# Fitting a nanobody to a MoaD/ThiS family protein

A phenylalanine sits on a strand of the target, a MoaD/ThiS family protein from Planctomycetia, with its ring available to a binder. The site also includes other hydrophobic strand residues and a loop carrying an aspartate. The binder is a nanobody. All structures here are computed, as is every verdict on whether binding grows, fades or holds; nothing is measured.

Target sequence: MINITVEFFGIPRQRTGEAEASVSLGNDQGTLAGLLHQLSRDFIDFGDTCVVDGQLDPLYIANRDGEEFLTDPASTLKDGDRILILSSDAGG

Starting nanobody: QVQLVETGGGLVQAGGSLRLSCAASGRITGPYIVAWFRQAPGTEREFVALIGYRGFTQYADSVKGRFVISRDNDKNMAYLQMNSLKSEDTAIYYCGAQVVTYDYSTGREVPDKYWGQGTQVTVSS

Structure prediction before any mutation:
């Protein structure tokens, strides 16, 4: 089990209604895709609008610890990672 | 390999202003976002501001109303205008960029990600 802190900004923050969430993932779900799946279950509106086919919509950016942009859904996450979910562009 | 270079850091009195620049050392092809992060000694790196390719902006709560991010796509430059600086703004500031391309048909990303080495901003009281 790994514990992830997620910070939401922009549209993702509006869709979750939270600035931050704590998420626990099983070892088989310790990837960006696993995180997004769990967030979609915890925050239905976020899942419906920000996640497409298990990946972030291109309008949004994931970043680890302020140090690494994550785009590969298979990117491995570690216990204690801080994942930022940012808007890159506003919708129309 | 393209790298980002931050300039414009330095020592400034509280209440003053600085303008940081983020320049690419080579050509970045495709639409890309630019984001600024900062890290003070003994703290985690934190998000500061982001500008989208079309000019959408996003700010951390701690800097809203004081910092303005902008970009010049023709020059591959991004700027962070920092006004009303406080001692709490003292940090190393890093710019990062990510090309906004993803091939949903193959499930593969094209990983063009760029980072600067950072520039020191010190705000004295």
């Amino acid at each position: 089990m790994i514990n992830i802190t997620v910070e939401f900004f922009g549209i993702p923050r509006q869709r979750t209604g939270e600035a931050e969430a704590s998420v626990s993932l099983g070892n088989d779900q310790g990837t960006l895709a696993g995180l997004l799946h769990q967030l979609s279950r915890d925050f239905i509106d976020f899942g419906d609008t920000c996640v497409v086919d298990g990946q972030l919509d291109p309008l949004y950016i994931a970043n680890r610890d302020g140090e690494e942009f994550l785009t590969d859904p298979a990117s491995t996450l570690k216990d204690g990672d801080r994942i930022l979910i940012l808007s890159s562009d506003a919708g129309g | 390999q393209v790298q980002l270079v931050e300039t414009g850091g330095g020592l400034v009195q509280a209440g003053g202003s600085l303008r940081l620049s983020c320049a690419a050392s080579g050509r970045i092809t495709g639409p890309y976002i630019v984001a600024w992060f900062r890290q003070a000694p003994g703290t985690e790196r934190e998000f500061v501001a982001l500008i989208g390719y079309r000019g959408f902006t996003q700010y951390a709560d701690s800097v809203k109303g004081r910092f303005v991010i902008s970009r010049d796509n023709d020059k591959n430059m991004a700027y962070l205008q920092m006004n009303s600086l406080k001692s709490e703004d003292t940090a190393i500031y890093y710019c990062g960029a990510q090309v906004v391309t993803y091939d949903y048909s193959t499930g593969r990303e094209v990983p063009d990600k760029y980072w600067g080495q950072g520039t020191q901003v010190t705000v004295s009281s």

Numbering runs sequentially along each chain, without an antibody scheme. Mutations are always in the binder, and each candidate is compared with its parent, the best design so far.

At the start, binder I33, Q98, K113 and W115 surround that phenylalanine, target F69. The binder's CDR2 loop lies along target L86 to A90, while its framework supplies further packing and salt bridges.

## Y53S, Y102W and Y104F

Binder Y53 in CDR2 grazes target D89, while Y102 and Y104 in CDR3 make no lasting contact. What happens when they become serine, tryptophan and phenylalanine?

Predicted binding is about the same, and the parent stays. Binder S53, G55 and F56 gain backbone hydrogen bonds to target D89, and W102 meets target P58. Lost packing on target S88 and F69 may offset the gains.

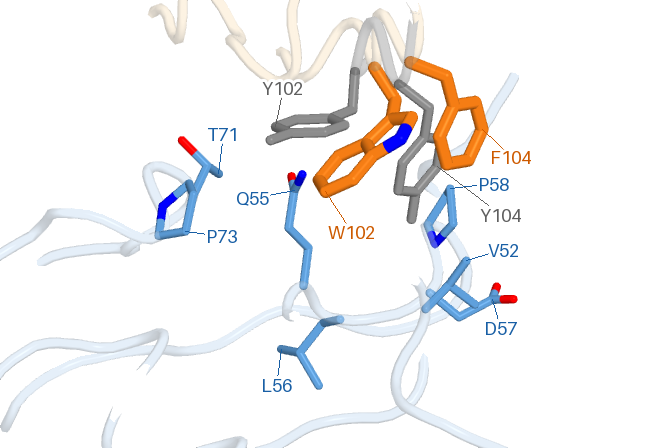
Y102W and Y104F with target residues including P58 and T71, showing old side chains in gray, new ones in orange and the target in blue. Each close-up shows one of several predicted models, with close polar atoms joined by dashes; the text counts only contacts that most of the models share.

## K113W

In CDR3, binder K113 rests against target F69 and hydrogen-bonds to its backbone. How does tryptophan fare there?

It scores below the parent. W113 covers target I61 and F69, but the hydrogen bond goes, and binder I33 and Q98 lose touch with F69. The ring seems to take over its neighbors' contacts, though that exchange may not explain the drop.

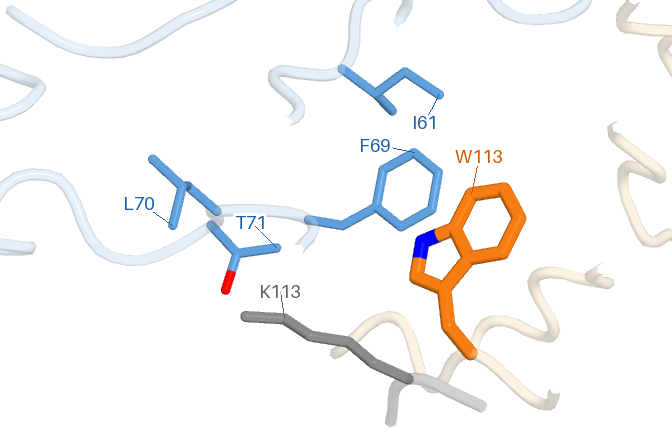
K113W beside target I61, F69, L70 and T71.

## A35D, L50V and F56L

Binder A35 in CDR1 has no steady partner. In CDR2, L50 touches target L86 and S88, and F56 touches target S87, D89 and A90. What follows from adding an acid and shrinking both hydrophobic residues?

Predicted binding is far weaker, and the complex has no reliable arrangement. Burying a charge or loosening the packing could be responsible, but the mutations cannot be separated.

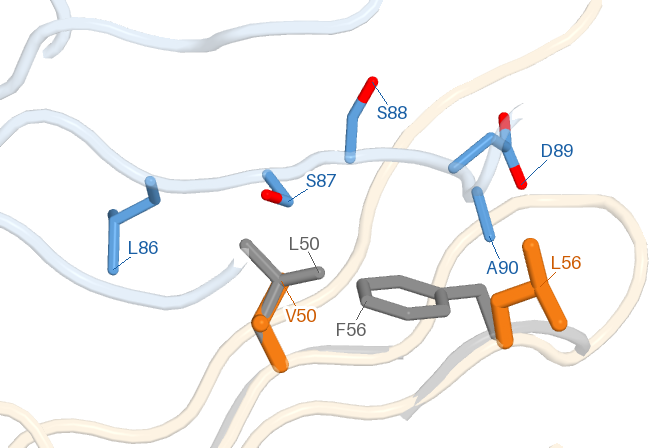
F56L and L50V, laid onto the parent's pose, beside target L86 to A90.

## I33N

Binder I33 in CDR1 contacts target I61, F69 and S88. What does a polar asparagine of similar size do?

This candidate scores above the parent and replaces it. N33 keeps only the contact with target I61, while binder R54 gains a salt bridge to target D89. The benefit may be indirect, with asparagine letting CDR2 settle into that charge pair.

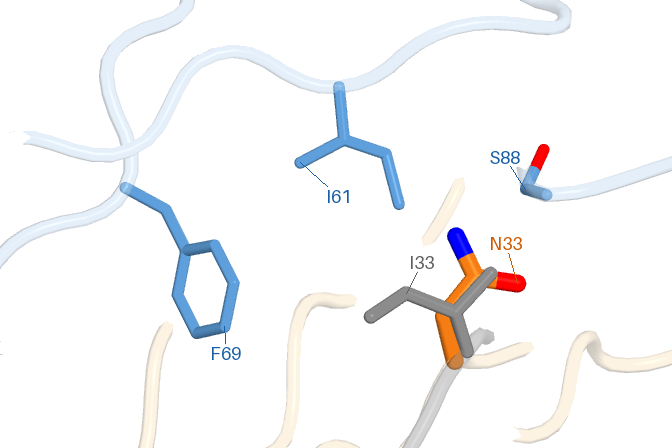
I33N with target I61, F69 and S88.

## K113W with N33 in place

Binder K113 still holds target F69 through packing and a hydrogen bond to its backbone. How does tryptophan do in this parent?

Predicted binding is much weaker. W113 again reaches target I61 and F69, but binder N33 leaves I61, L50 leaves target L86, and R54 loses its salt bridge. Binder E44 also nears target D65, another acid. These wider changes plausibly outweigh the new packing.

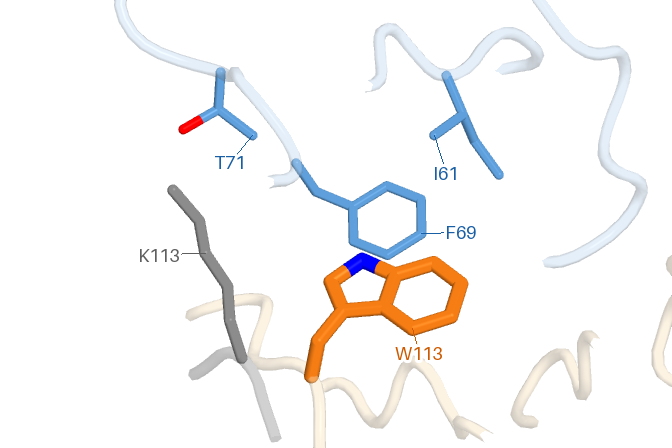
K113W near target I61, F69 and T71.

## F56S

Binder F56 now lies along target S87, S88, D89 and A90. How does a small, hydrogen-bonding serine suit this mostly polar stretch?

It scores far below the parent. S56 hydrogen-bonds to target D89 but touches none of the rest, and binder L50 loses target L86. The new hydrogen bonds apparently fail to repay the lost packing, perhaps because water already satisfies those groups.

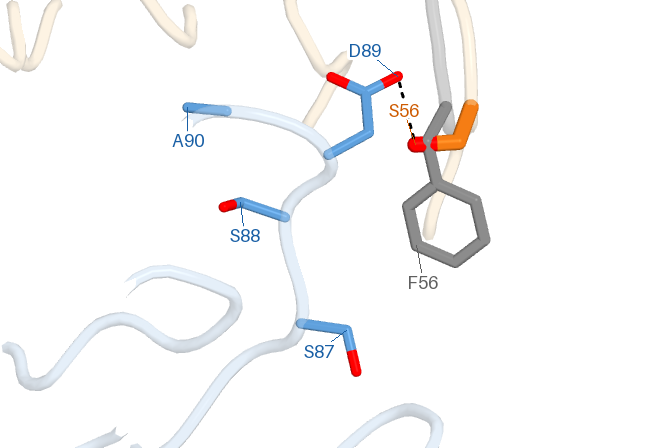
F56S beside target S87 to A90.

## Y32P

Binder Y32 in CDR1 makes no sustained contact with the target. Does proline, which restricts the backbone, make a difference?

Predicted binding is essentially unchanged, so the parent remains. P32 also stays clear of the target, and binder Q98 lets go of target I61 at no evident cost.

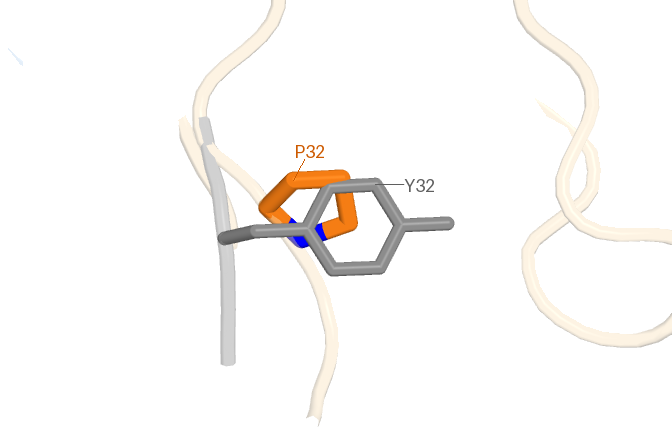
Y32P, with no target residue near enough to draw.

## Q58W, Q98T and Y104Q

Binder Q58 in CDR2 touches target F9 and S87, hydrogen-bonding to the latter's backbone. Q98 in CDR3 meets target I61 and F69, and Y104 has no stable contact. What do tryptophan, threonine and glutamine bring?

The candidate scores far below the parent and cannot be placed with confidence. Trading the amide of Q58 for a bulky ring is a plausible cause, though it is not tested alone.

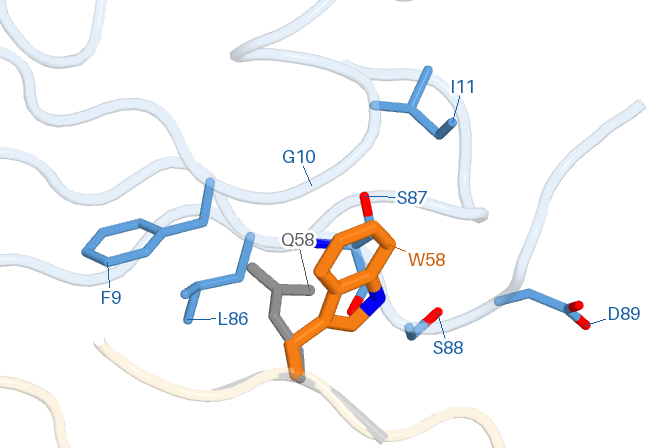
Q58W, laid onto the parent's pose, near target F9, G10, L86 and S87.

## Q98I

Binder Q98 is polar, yet its partners, target I61 and F69, are hydrophobic. How does isoleucine compare?

Predicted binding is weaker. I98 keeps both partners, but the pose shifts and binder F56 loses target A90. A side chain that branches next to the backbone may fit this spot poorly.

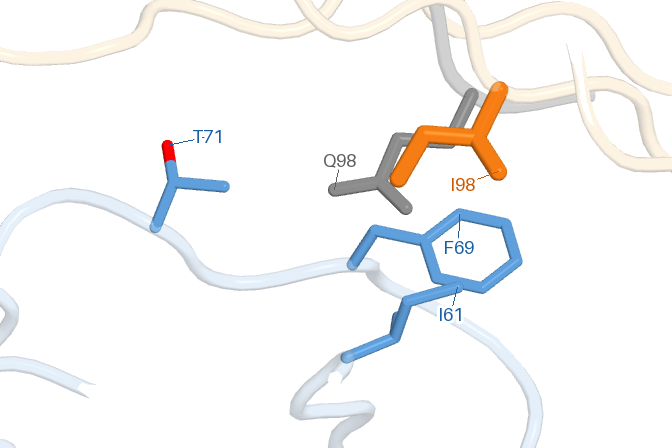
Q98I with target I61, F69 and T71.

## Y104E

Binder Y104 has no regular partner on the target. What does a negative charge do here?

The candidate scores level with the parent and is not kept. E104 finds no partner either, which probably explains the indifference.

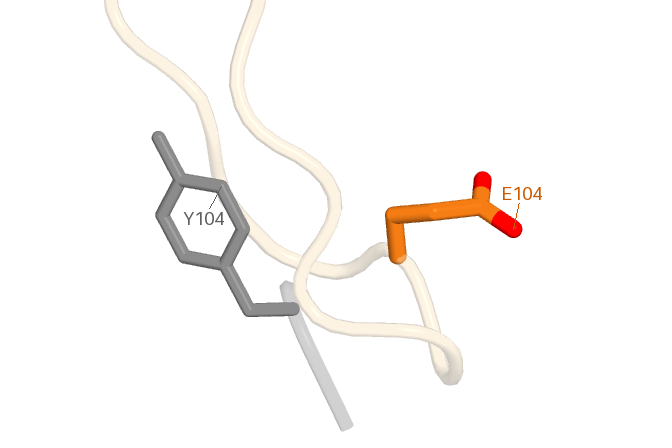
Y104E, with the old binder laid onto the new pose and no target residue within drawing range.

## G30R, G52S and V100I

Binder G30 in CDR1 and V100 in CDR3 lack steady contacts, while G52 in CDR2 just brushes target S88. What if all three grow?

Predicted binding becomes far weaker. S52 presses on target S88 and hydrogen-bonds to its backbone, while R30 and I100 stay unengaged. The contacts show no obvious penalty, but position 52 may need glycine's small size or backbone freedom.

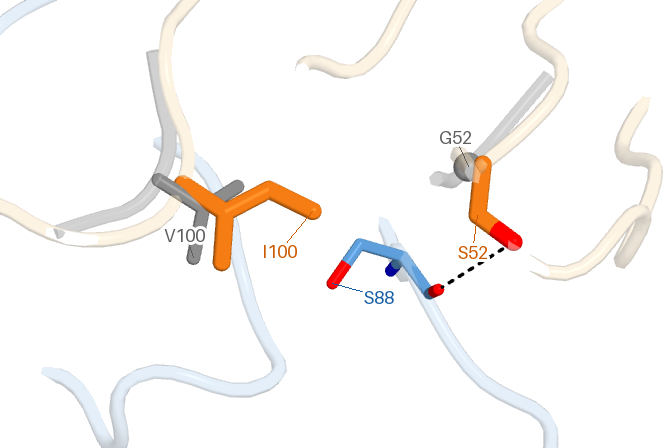
G52S and V100I, shown with target S88.

## L50F, G52N and Y104P

Binder L50 leans on target L86, G52 skims target S88, and Y104 sits off the interface. How do phenylalanine, asparagine and proline fare?

Together they score far below the parent, with no trustworthy pose. Extra bulk at 50 and 52 could crowd CDR2, although an effect of proline on CDR3 cannot be excluded.

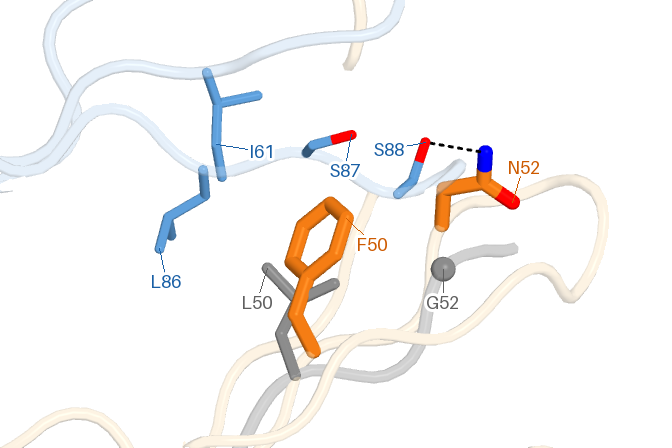
L50F and G52N near target I61, L86, S87 and S88.

## F56D

Binder F56 spans target S87 to A90, including the acidic D89. What happens when it becomes an acid itself?

Predicted binding holds about steady, and the parent is retained. D56 lies against target D89 despite the shared charge. Binder L50 keeps target L86, which it loses with F56S, and adds target S88. That may compensate; evidently a ring is not essential at 56.

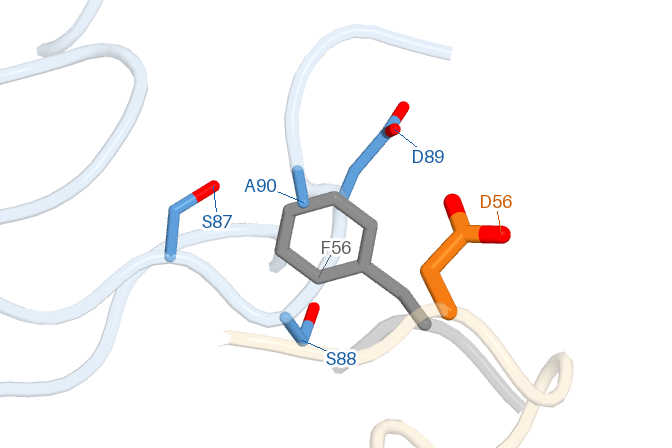
F56D alongside target S87 to A90.

## G30R, Y32P and K113W

Binder G30 and Y32 have no firm target contacts, and K113 engages target F69 and its backbone. What comes of combining arginine, proline and tryptophan?

Predicted binding is stronger, and this becomes the parent. W113 covers target I61 and F69, and binder F37 joins it on F69, while binder N33 and Q98 withdraw. R30 and P32 make no steady contact.

Since K113W alone scores far below the same parent, one or both CDR1 mutations must change its effect. They may shape that loop so that the ring fits while binder L50 and R54 keep their partners.

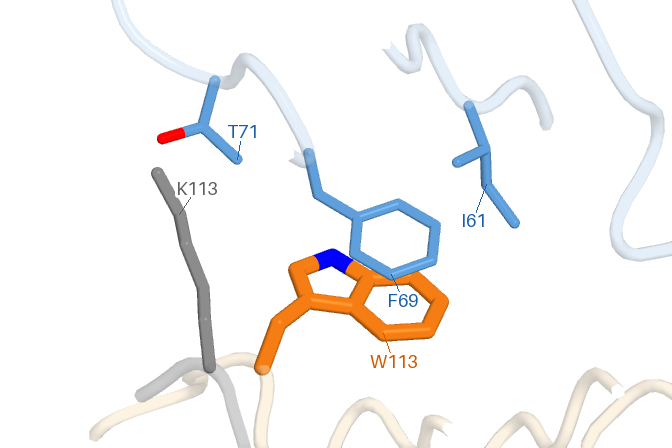
K113W against target I61, F69 and T71.

## T29I, R54S and V100I

Binder R54 in CDR2 forms a salt bridge with target D89; T29 in CDR1 and V100 lack stable partners. What is the effect of serine at 54 and isoleucine at the others?

The candidate scores below the parent. S54 offers target D89 a hydrogen bond instead, and binder F56 loses target S88. The missing charge pair is a likely cause, though the isoleucines may contribute.

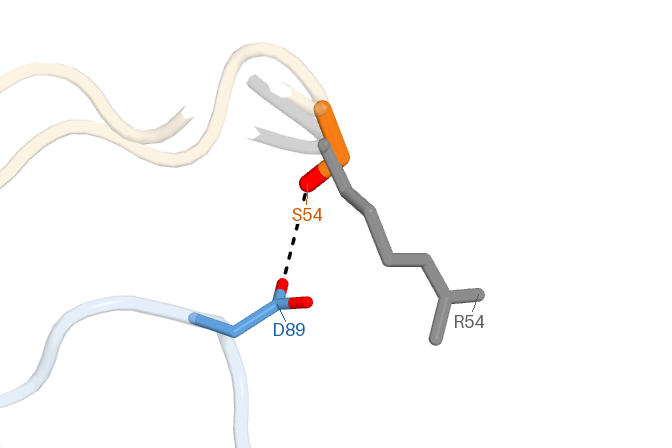
R54S beside target D89.

## G52S

Binder G52 makes only glancing contact with target S88. How does serine do on its own?

Predicted binding is far weaker, even though S52 again touches target S88 and hydrogen-bonds to its backbone. This time the loss belongs to one mutation, supporting the idea that a side chain here crowds or strains CDR2.

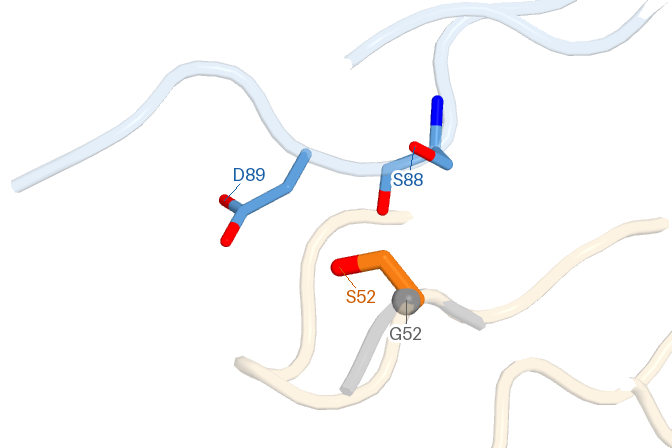
G52S next to target S88 and D89.

## V99I, V100I and W113K

Binder V99 and V100 in CDR3 have no persistent contacts, while W113 covers target I61 and F69. What if both valines become isoleucine and lysine returns?

The result scores far below the parent. K113 regains its hydrogen bond to target F69 but misses target I61, and binder F37 leaves F69. Losing the ring probably matters, although it is not the only change.

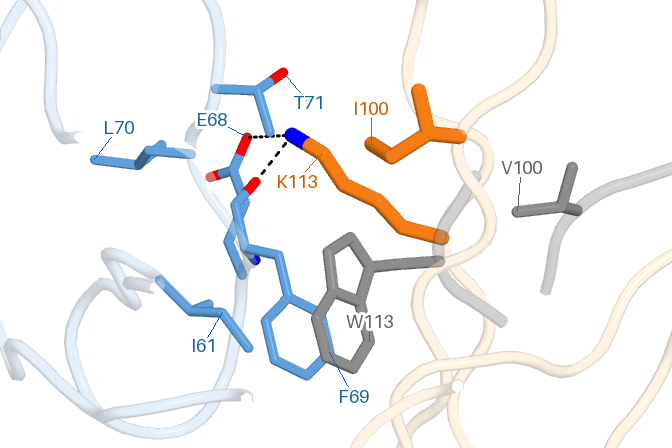
W113K and V100I with target residues including I61, E68 and F69.

## W113Y

Binder W113 bridges target I61 and F69. How does tyrosine, a smaller aromatic, compare?

Predicted binding is much weaker. Y113 touches target F69 and T71 but not I61. In this parent, tryptophan's broad double ring seems necessary to cover both hydrophobic residues.

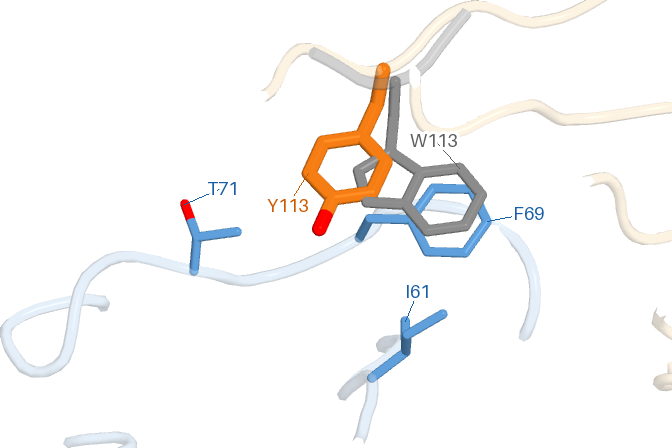
W113Y among target I61, F69 and T71.

## Y53T, R54E and F56S

Binder Y53 lightly touches target S88 and D89, R54 pairs with D89, and F56 runs along target S87 to A90. What do threonine, glutamate and serine make of this loop?

They score far below the parent. E54 makes a backbone hydrogen bond to target D89 but brings a like charge close, and S56 touches only D89. Repulsion probably adds to the cost already seen for F56S alone.

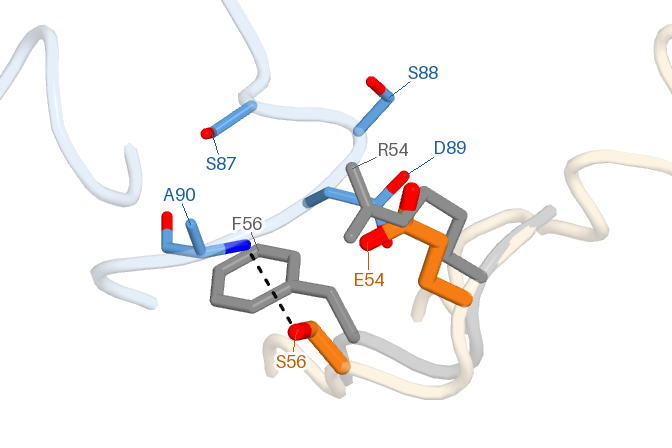
F56S and R54E beside target S87 to A90.

## What the target asks of a binder

The best design overall carries I33N together with G30R, Y32P and K113W. It scores far above the starting nanobody, and its interface is predicted with moderate confidence.

Final nanobody: QVQLVETGGGLVQAGGSLRLSCAASGRITRPPNVAWFRQAPGTEREFVALIGYRGFTQYADSVKGRFVISRDNDKNMAYLQMNSLKSEDTAIYYCGAQVVTYDYSTGREVPDWYWGQGTQVTVSS

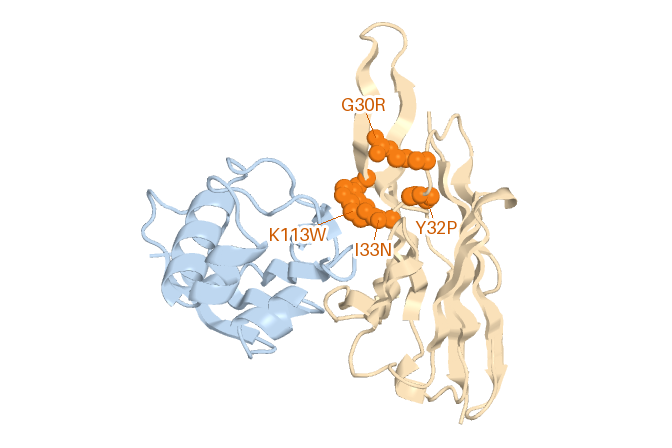
The final complex, with the target in pale blue, the binder in pale orange and side chains that differ from the start as orange spheres.

The predictions favor aromatic cover over target F69, supplied by binder F37, W113 and W115, with W113 also reaching target I61. That tryptophan is favored only in the design that also carries R30 and P32, where tyrosine is a poor substitute. Nearby, asparagine is preferred to isoleucine at binder position 33, and glutamine to isoleucine at 98.

Along target L86 to A90, the favored CDR2 has leucine at 50, glycine at 52 and a positive arginine at 54 facing target D89. Position 56 accepts phenylalanine or aspartate, but not serine. Binder Q58 hydrogen-bonds to the backbone of target G10 and S87.

The framework completes the modelled interface, although no candidate tests it. Binder F47 rests on target F9 and L86, R45 lies on target G66 and E67, and the acidic E44 and D61 pair with target R82 and R13, respectively.

The predictions argue against adding a side chain at binder position 52 and, less directly, against removing or reversing the charge at 54. They also discourage choosing a mutation just for an extra hydrogen bond: serine makes new ones at both 52 and 56, yet predicted binding is far weaker in each case.